Side-chain swaps in a minibinder against a Kingella TfoX N-terminal domain protein

The site on this TfoX N-terminal domain protein from Kingella posed a problem of mixed chemistry. Its strands and loops presented greasy methionine, isoleucine and phenylalanine side chains among lysines, arginines and exposed backbone groups. A binder had to cover nonpolar surface while compensating polar groups for the water they gave up.

The target sequence was: MPASAELANHIAEQLAPLGGITRKRMFGGVGFCHYGAMVAILSRSNELYLKYPAPHADLGEPLISRRTDKTTGGIREIPLPYYRLPETALDNGDELRDWVRQAIARLGKP

The starting design, a helical minibinder of 88 residues, was: MRRLRRIINEFYDLINEIERVRRRGASRRAARRILRKARRIFRKLEAVAGSDEDDDEDEQDIEQYAYGTMYAFDKLNYLIAYYERLLA

Predicted complex (target, then binder):
């Protein structure tokens, strides 16, 4: 099942005051971009992950990607630099925007 | 699904190549090679994303590759812009 369109719309509305917010839907998930740079991913499980350069005590587990090991054919799980936001941020637009601003400032360079 | 897996593997191979080049001191030749590969991989991802992927509704495990795809799109956009500026 794809991520909730209603939740994706809510998140976009809460992020809109930051300016430059766009969405990219693919494979049932939704990426949120700030002036073309992705800042958050809404998973198919309706969990929001914040792009962040390192683990943070107040953020949850990293988003996991899978890849196939070319040598063995086995599956490897790769943690991505996207960490689950606390559920309170989904219900509090000020908190959500504060997290995204902090993340943008810390990612500041390529 | 096999096509997406191959493209994601190409992406991670490029990331490893970039790291090796950084350790050695990047040349303009290496930068041009990296930019060409990044553009090629990006176009391949666009082609896969442009096709309707809803046909994989019975394979929930595919969503874990989807997040890698989102990450790859973002990283490739960054890398392309970076190397274009470097080579300008």
């Amino acid at each position: 099942m794809p991520a909730s369109a209603e939740l994706a719309n809510h998140i976009a509305e809460q992020l809109a005051p930051l300016g430059g917010i766009t969405r990219k839907r693919m494979f049932g998930g939704v990426g949120f971009c700030h002036y073309g740079a992705m800042v958050a991913i809404l998973s198919r499980s309706n969990e929001l992950y914040l792009k962040y350069p390192a683990p943070h005590a107040d953020l949850g587990e990293p988003l996991i990607s899978r890849r196939t090991d070319k040598t063995t054919g086995g599956i490897r799980e790769i943690p991505l630099p996207y960490y689950r936001l606390p559920e309170t941020a989904l219900d509090n637009g000020d908190e959500l925007r504060d997290w995204v601003r902090q993340a943008i400032a810390r990612l500041g360079k390529p | 699904m096999r096509r997406l897996r191959r493209i994601i593997n190409e992406f991670y191979d490029l990331i490893n190549e970039i790291e090796r080049v950084r350790r050695r001191g990047a040349s303009r030749r290496a930068a041009r090679r990296i930019l060409r590969k990044a553009r090629r991989i990006f176009r391949k991802l666009e082609a896969v994303a442009g096709s309707d992927e809803d046909d994989d509704e019975d394979e929930q495990d595919i969503e874990q590759y989807a997040y890698g795809t989102m990450y790859a799109f973002d990283k490739l956009n960054y890398l392309i812009a970076y190397y274009e500026r470097l080579l300008a």

Every structure and outcome here was computed, with no affinity measurement behind it. Each design made one swap in the binder and was compared with the current lead, meaning the best design up to that point.

Design 1. The E63D swap moved predicted binding in neither direction. On helix 3 of the binder, E63 had rested against target R44, and the shorter aspartate formed a salt bridge with that arginine. Binder Y12 also picked up contact with target I78. A salt bridge may repay little more than the cost of stripping water from its charges, which could explain the tie. The starting design remained the current lead.

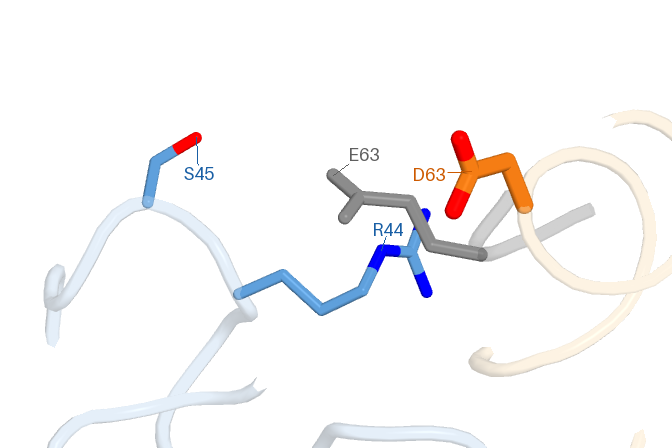
The E63D swap beside target R44 and S45, with the old side chain gray, the new one orange and target residues blue, as in all the close-ups. Dashes in these pictures mark polar contacts in a single prediction; the text follows the consensus of the predictions, so the two can differ.

Design 2. Swapping in F73V left an equally good binder, according to the prediction. Both the phenylalanine and the smaller valine lay against target M26 from helix 3. The ring apparently supplied little there that a short branched side chain could not, and F73 stayed.

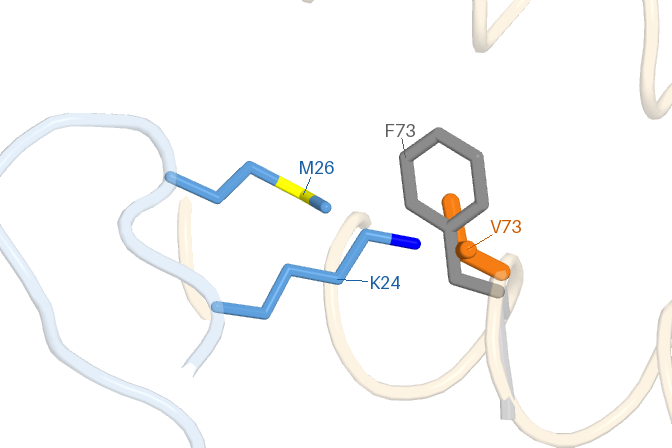
The F73V swap with target K24 and M26.

Design 3. The Y78H variant and the current lead were predicted to bind about the same. Y78, late in helix 3, had leaned on P110 at the end of the target chain, whereas histidine found no lasting partner. Elsewhere, binder Y12 gained contact with target I78. The proline contact seemed to be worth little, and the swap was not kept.

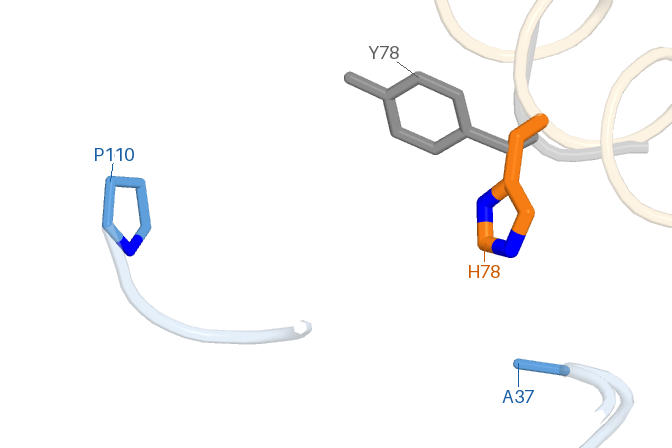
The Y78H swap with target A37 and P110.

Design 4. With D74Q, predicted binding deteriorated sharply. D74 on helix 3 had packed against target M38, hydrogen-bonded to its backbone and formed a salt bridge with target K51. The variant could not be placed reliably on the target, so its contacts were unknown. Glutamine is neutral and one carbon longer, so it probably lost both the charge pairing and the fit to the backbone. D74 stayed.

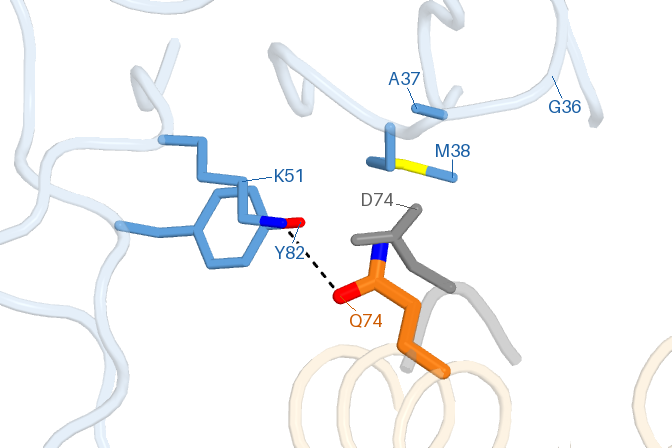
The D74Q swap among target G36, A37, M38, K51 and Y82.

Design 5. Q64E produced no real shift in modelled binding. Glutamine at this helix 3 position had lain against target R66, and glutamate did the same. An acid beside an arginine might look attractive, but no salt bridge appeared, and the current lead kept its glutamine.

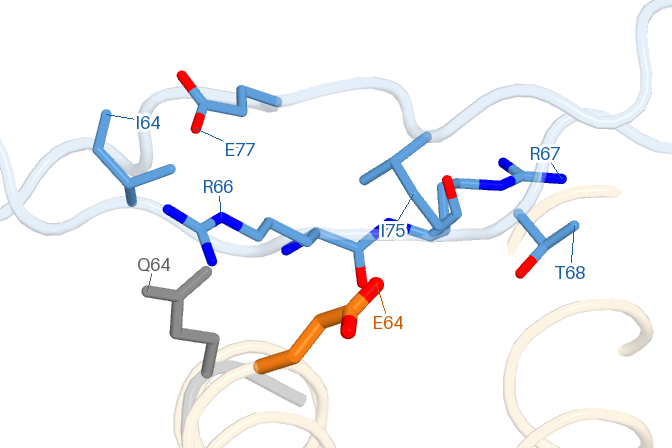
The Q64E swap near target I64, R66, R67 and E77.

Design 6. Introducing E63Q gave a binder expected to be about as good as the current lead. The neutral amide packed against target R44 as the glutamate had. Taken with design 1, this suggested that binder position 63 needed neither a negative charge nor an exact length. E63 was retained.

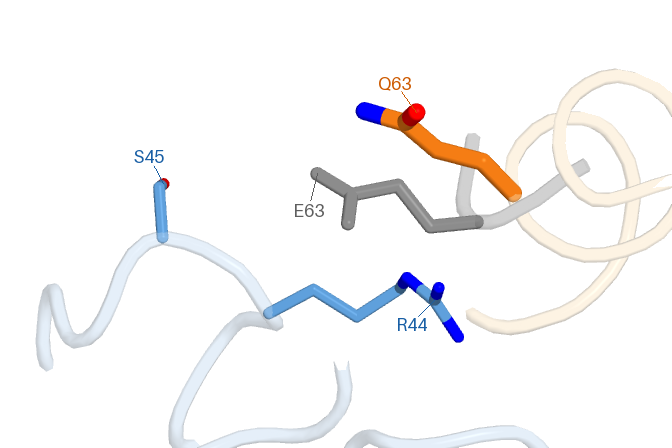
The E63Q swap with target R44 and S45.

Design 7. Set against the current lead, the D74W variant was predicted to bind far more weakly. It yielded no trustworthy bound arrangement. Tryptophan has no carboxylate to offer target K51 or the M38 backbone, and its bulk may have added crowding. Since the smaller glutamine had also fared badly, loss of the aspartate's chemistry was the simpler explanation. The swap was dropped.

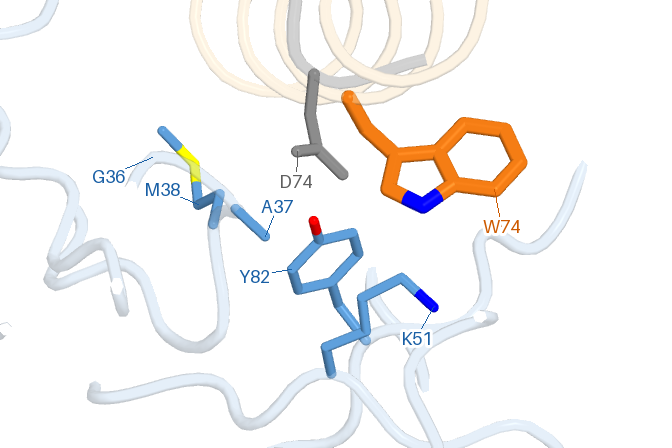
The D74W swap among target G36, A37, M38, K51 and Y82.

Design 8. With N9Y, computed binding held steady. N9 on helix 1 had touched target K70, and tyrosine kept that contact while adding a hydrogen bond to the backbone of target T68. The new bond may simply have replaced one to water. The swap was not carried forward.

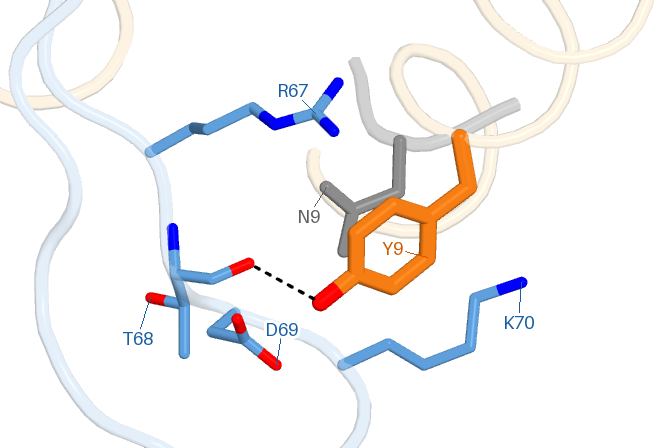
The N9Y swap beside target R67, T68, D69 and K70.

Design 9. Y71M sent predicted binding downward. The tyrosine on helix 3 had covered target L80 and P81, while the methionine variant had no dependable placement to inspect. Aromatic rings often sit well against proline, and a flexible methionine probably could not reproduce that broad, flat surface. Y71 stayed.

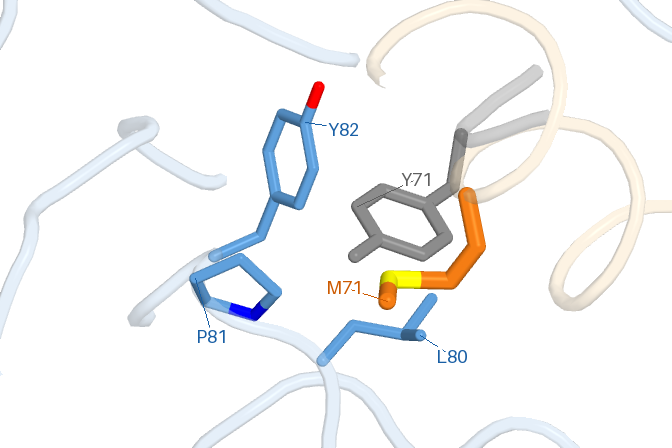
The Y71M swap with target L80, P81 and Y82.

Design 10. Swapping in F73W made a stronger predicted binder. Phenylalanine had reached only target M26, but tryptophan spread across K24, M26, C33 and M38. Binder E46 also gained a salt bridge with target K24, while binder A66 lost contact with target F27. The larger indole plausibly covered a sulfur-rich, nonpolar patch that neither phenylalanine nor valine could span. This design became the current lead.

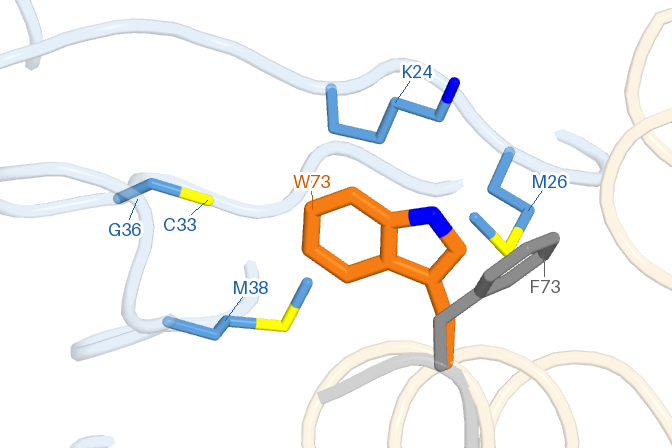
The F73W swap among target K24, M26, C33, G36 and M38.

Design 11. The D55S variant bound about as well as the current lead in the prediction. Neither aspartate nor serine at this binder loop position made a persistent contact with the target, which fitted the unchanged outcome. A hydrogen bond appeared between binder E59 and the backbone of target M1 without evident benefit, and the swap was set aside.

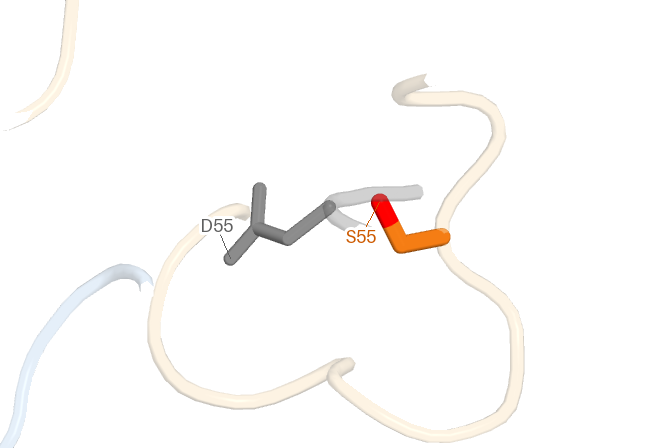
The D55S swap, with the old binder laid onto the new pose and no target residue close enough to draw.

Design 12. With T69G, modelled binding improved. T69 on helix 3 had pressed against target F27, which glycine only grazed. However, binder L45 and A66 now packed against F27 and binder Y12 reached target I78, although binder M70 lost contact with target M38. Glycine usually destabilizes a helix, but removing the branched side chain may have let F27 settle between helices 2 and 3. The current lead now carried F73W and T69G.

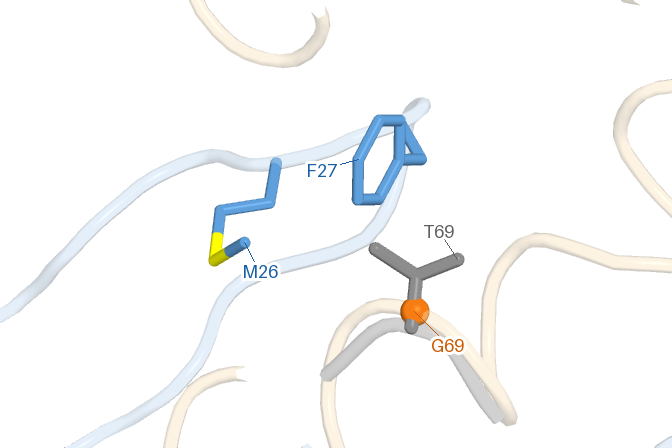
The T69G swap with target M26 and F27.

Design 13. M70D drove predicted binding steeply downward. From helix 3, M70 had nestled among target M26, G29, V30 and I41. No reliable complex emerged for the aspartate variant. The likely trouble was that a short, charged side chain both gave up this packing and faced burial against a nonpolar surface. M70 stayed.

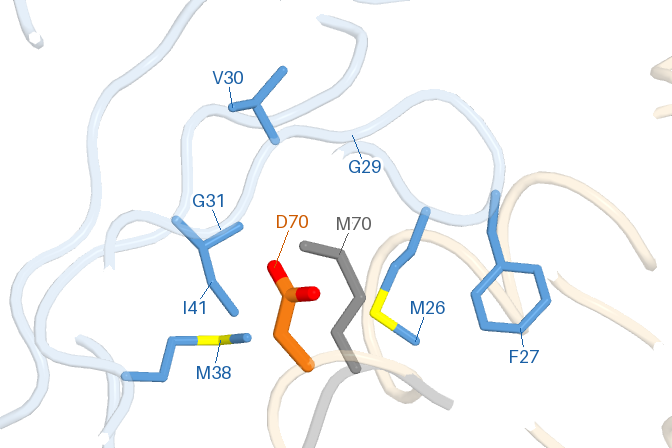
The M70D variant laid onto the earlier design's pose, near target M26, G29, V30, M38 and I41.

Design 14. Introducing A66L left a weaker binder in the calculation. Alanine on helix 3 had touched target F27, and leucine touched both F27 and R44. These contacts alone did not explain the decline, though the larger side chain may have disturbed the close fit around F27. The current lead kept A66.

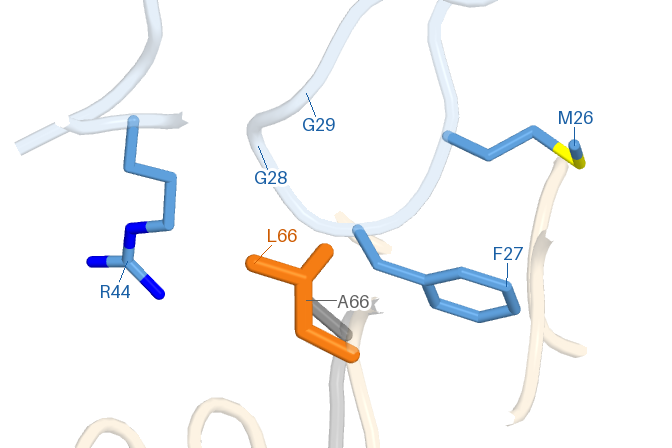
The A66L swap among target M26, F27, G28, G29 and R44.

Design 15. Compared with the current lead, the G68L variant was expected to bind more weakly. G68 on helix 3 had only brushed target S65 and L80, whereas leucine packed against S65. Binder N9 gained a hydrogen bond to target R67, binder A49 a backbone hydrogen bond with target F27, and binder M70 contact with target M38. Meanwhile, binder Y12, V48 and Y65 lost their respective contacts with target I78, F27 and R66. The added bulk seemed to shift how the binder sat, and the swap was dropped.

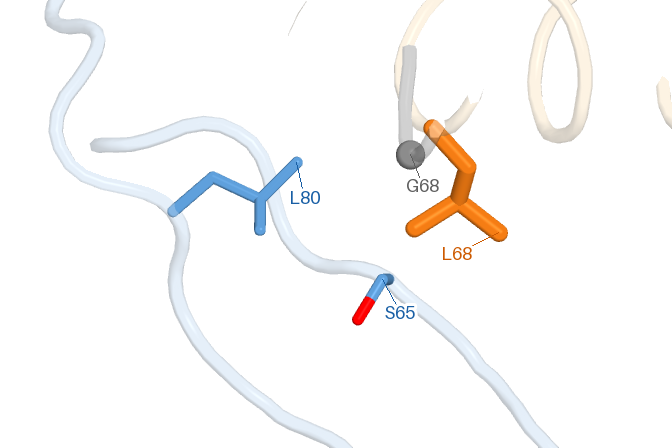
The G68L swap with target S65 and L80.

Design 16. With Y67N, predicted binding improved over the current lead. The helix 3 tyrosine had packed against target I41, S43 and L63 and hydrogen-bonded to the R44 backbone. Asparagine kept the L63 contact and bonded to the backbone of target I64 instead. Binder A49 gained a backbone-to-backbone hydrogen bond with target F27, binder D61 met target R66, and binder E63 hydrogen-bonded to target S43. A short amide suits exposed strand backbone and may have let its neighbours approach more closely. Y67N joined the current lead.

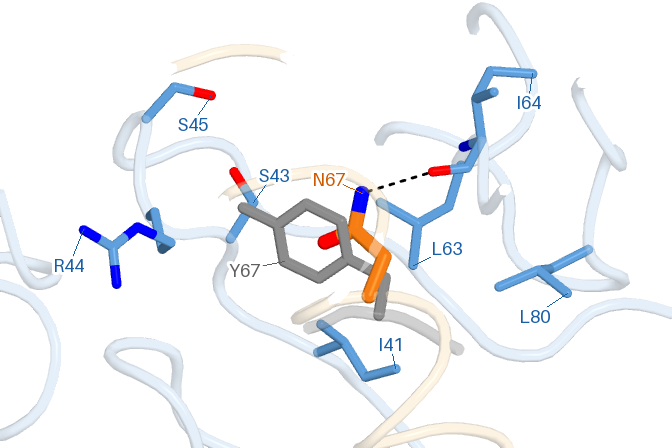
The Y67N swap among target I41, S43, R44, L63 and I64.

Design 17. G68H pushed computed binding far downward. Where glycine had scarcely met target S65, histidine contacted S65, R67 and I78 and hydrogen-bonded to the R66 backbone. Binder Q64 also bonded to that backbone, and binder E46 formed a salt bridge with target K24. However, binder N9 exchanged its hydrogen bonding with target T68 for R67, and binder Y12 lost its bond to target S65. As with leucine, a side chain here probably wedged into a close approach, despite the contacts it added. G68 stayed.

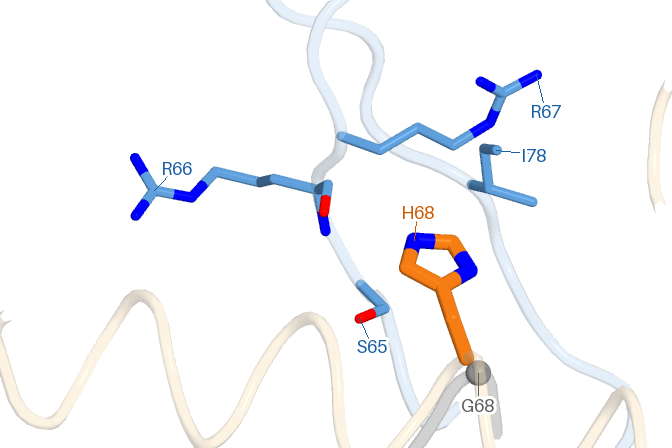
The G68H swap with target S65, R66, R67 and I78.

The best design overall was design 16, which combined F73W, T69G and Y67N. It was predicted to bind far better than the start, and its interface was modelled with confidence.

Its sequence was: MRRLRRIINEFYDLINEIERVRRRGASRRAARRILRKARRIFRKLEAVAGSDEDDDEDEQDIEQYANGGMYAWDKLNYLIAYYERLLA

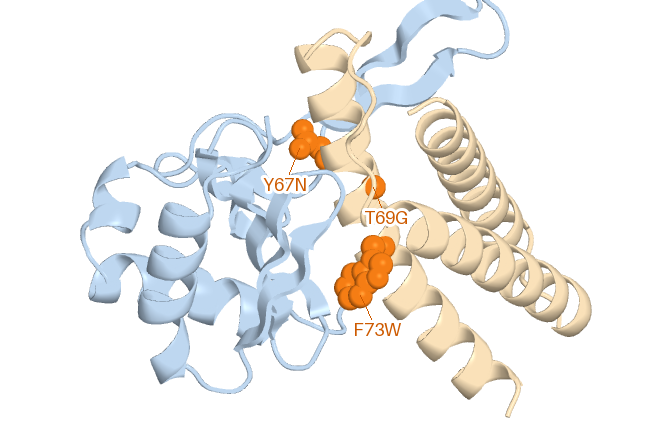
The whole final complex, with the target pale blue, the binder pale orange and the side chains that differ from the start as orange spheres.

The predictions favored a binder that laid helix 3 closely across the target's strands. They called for aspartate at binder position 74, meeting target K51 and the M38 backbone, with nonpolar side chains nearby. These were methionine at 70 against target M26, V30 and I41, tyrosine at 71 over target L80 and P81, and tryptophan at 73 across target K24, M26, C33 and M38.

Earlier in that helix, the predictions favored small residues: alanine at 66, glycine at 68 and 69, and asparagine at 67 to bond with the backbone of target I64. In this arrangement, binder L4, L45, V48, A49 and A66 surrounded target F27. Binder D13, E59 and D61 paired with the target's basic side chains, though no swap tested their worth. Binder positions 9, 55, 63, 64 and 78 tolerated the swaps tried without predicted gain.

The changes to avoid, on these predictions, were replacing binder D74, putting an acid at 70, trading the ring at 71 for a flexible chain, and adding bulk at 66 or 68. Extra contacts alone were a poor guide, and the favored pattern was a large side chain where there was nonpolar surface to cover and a small one where the two proteins drew close.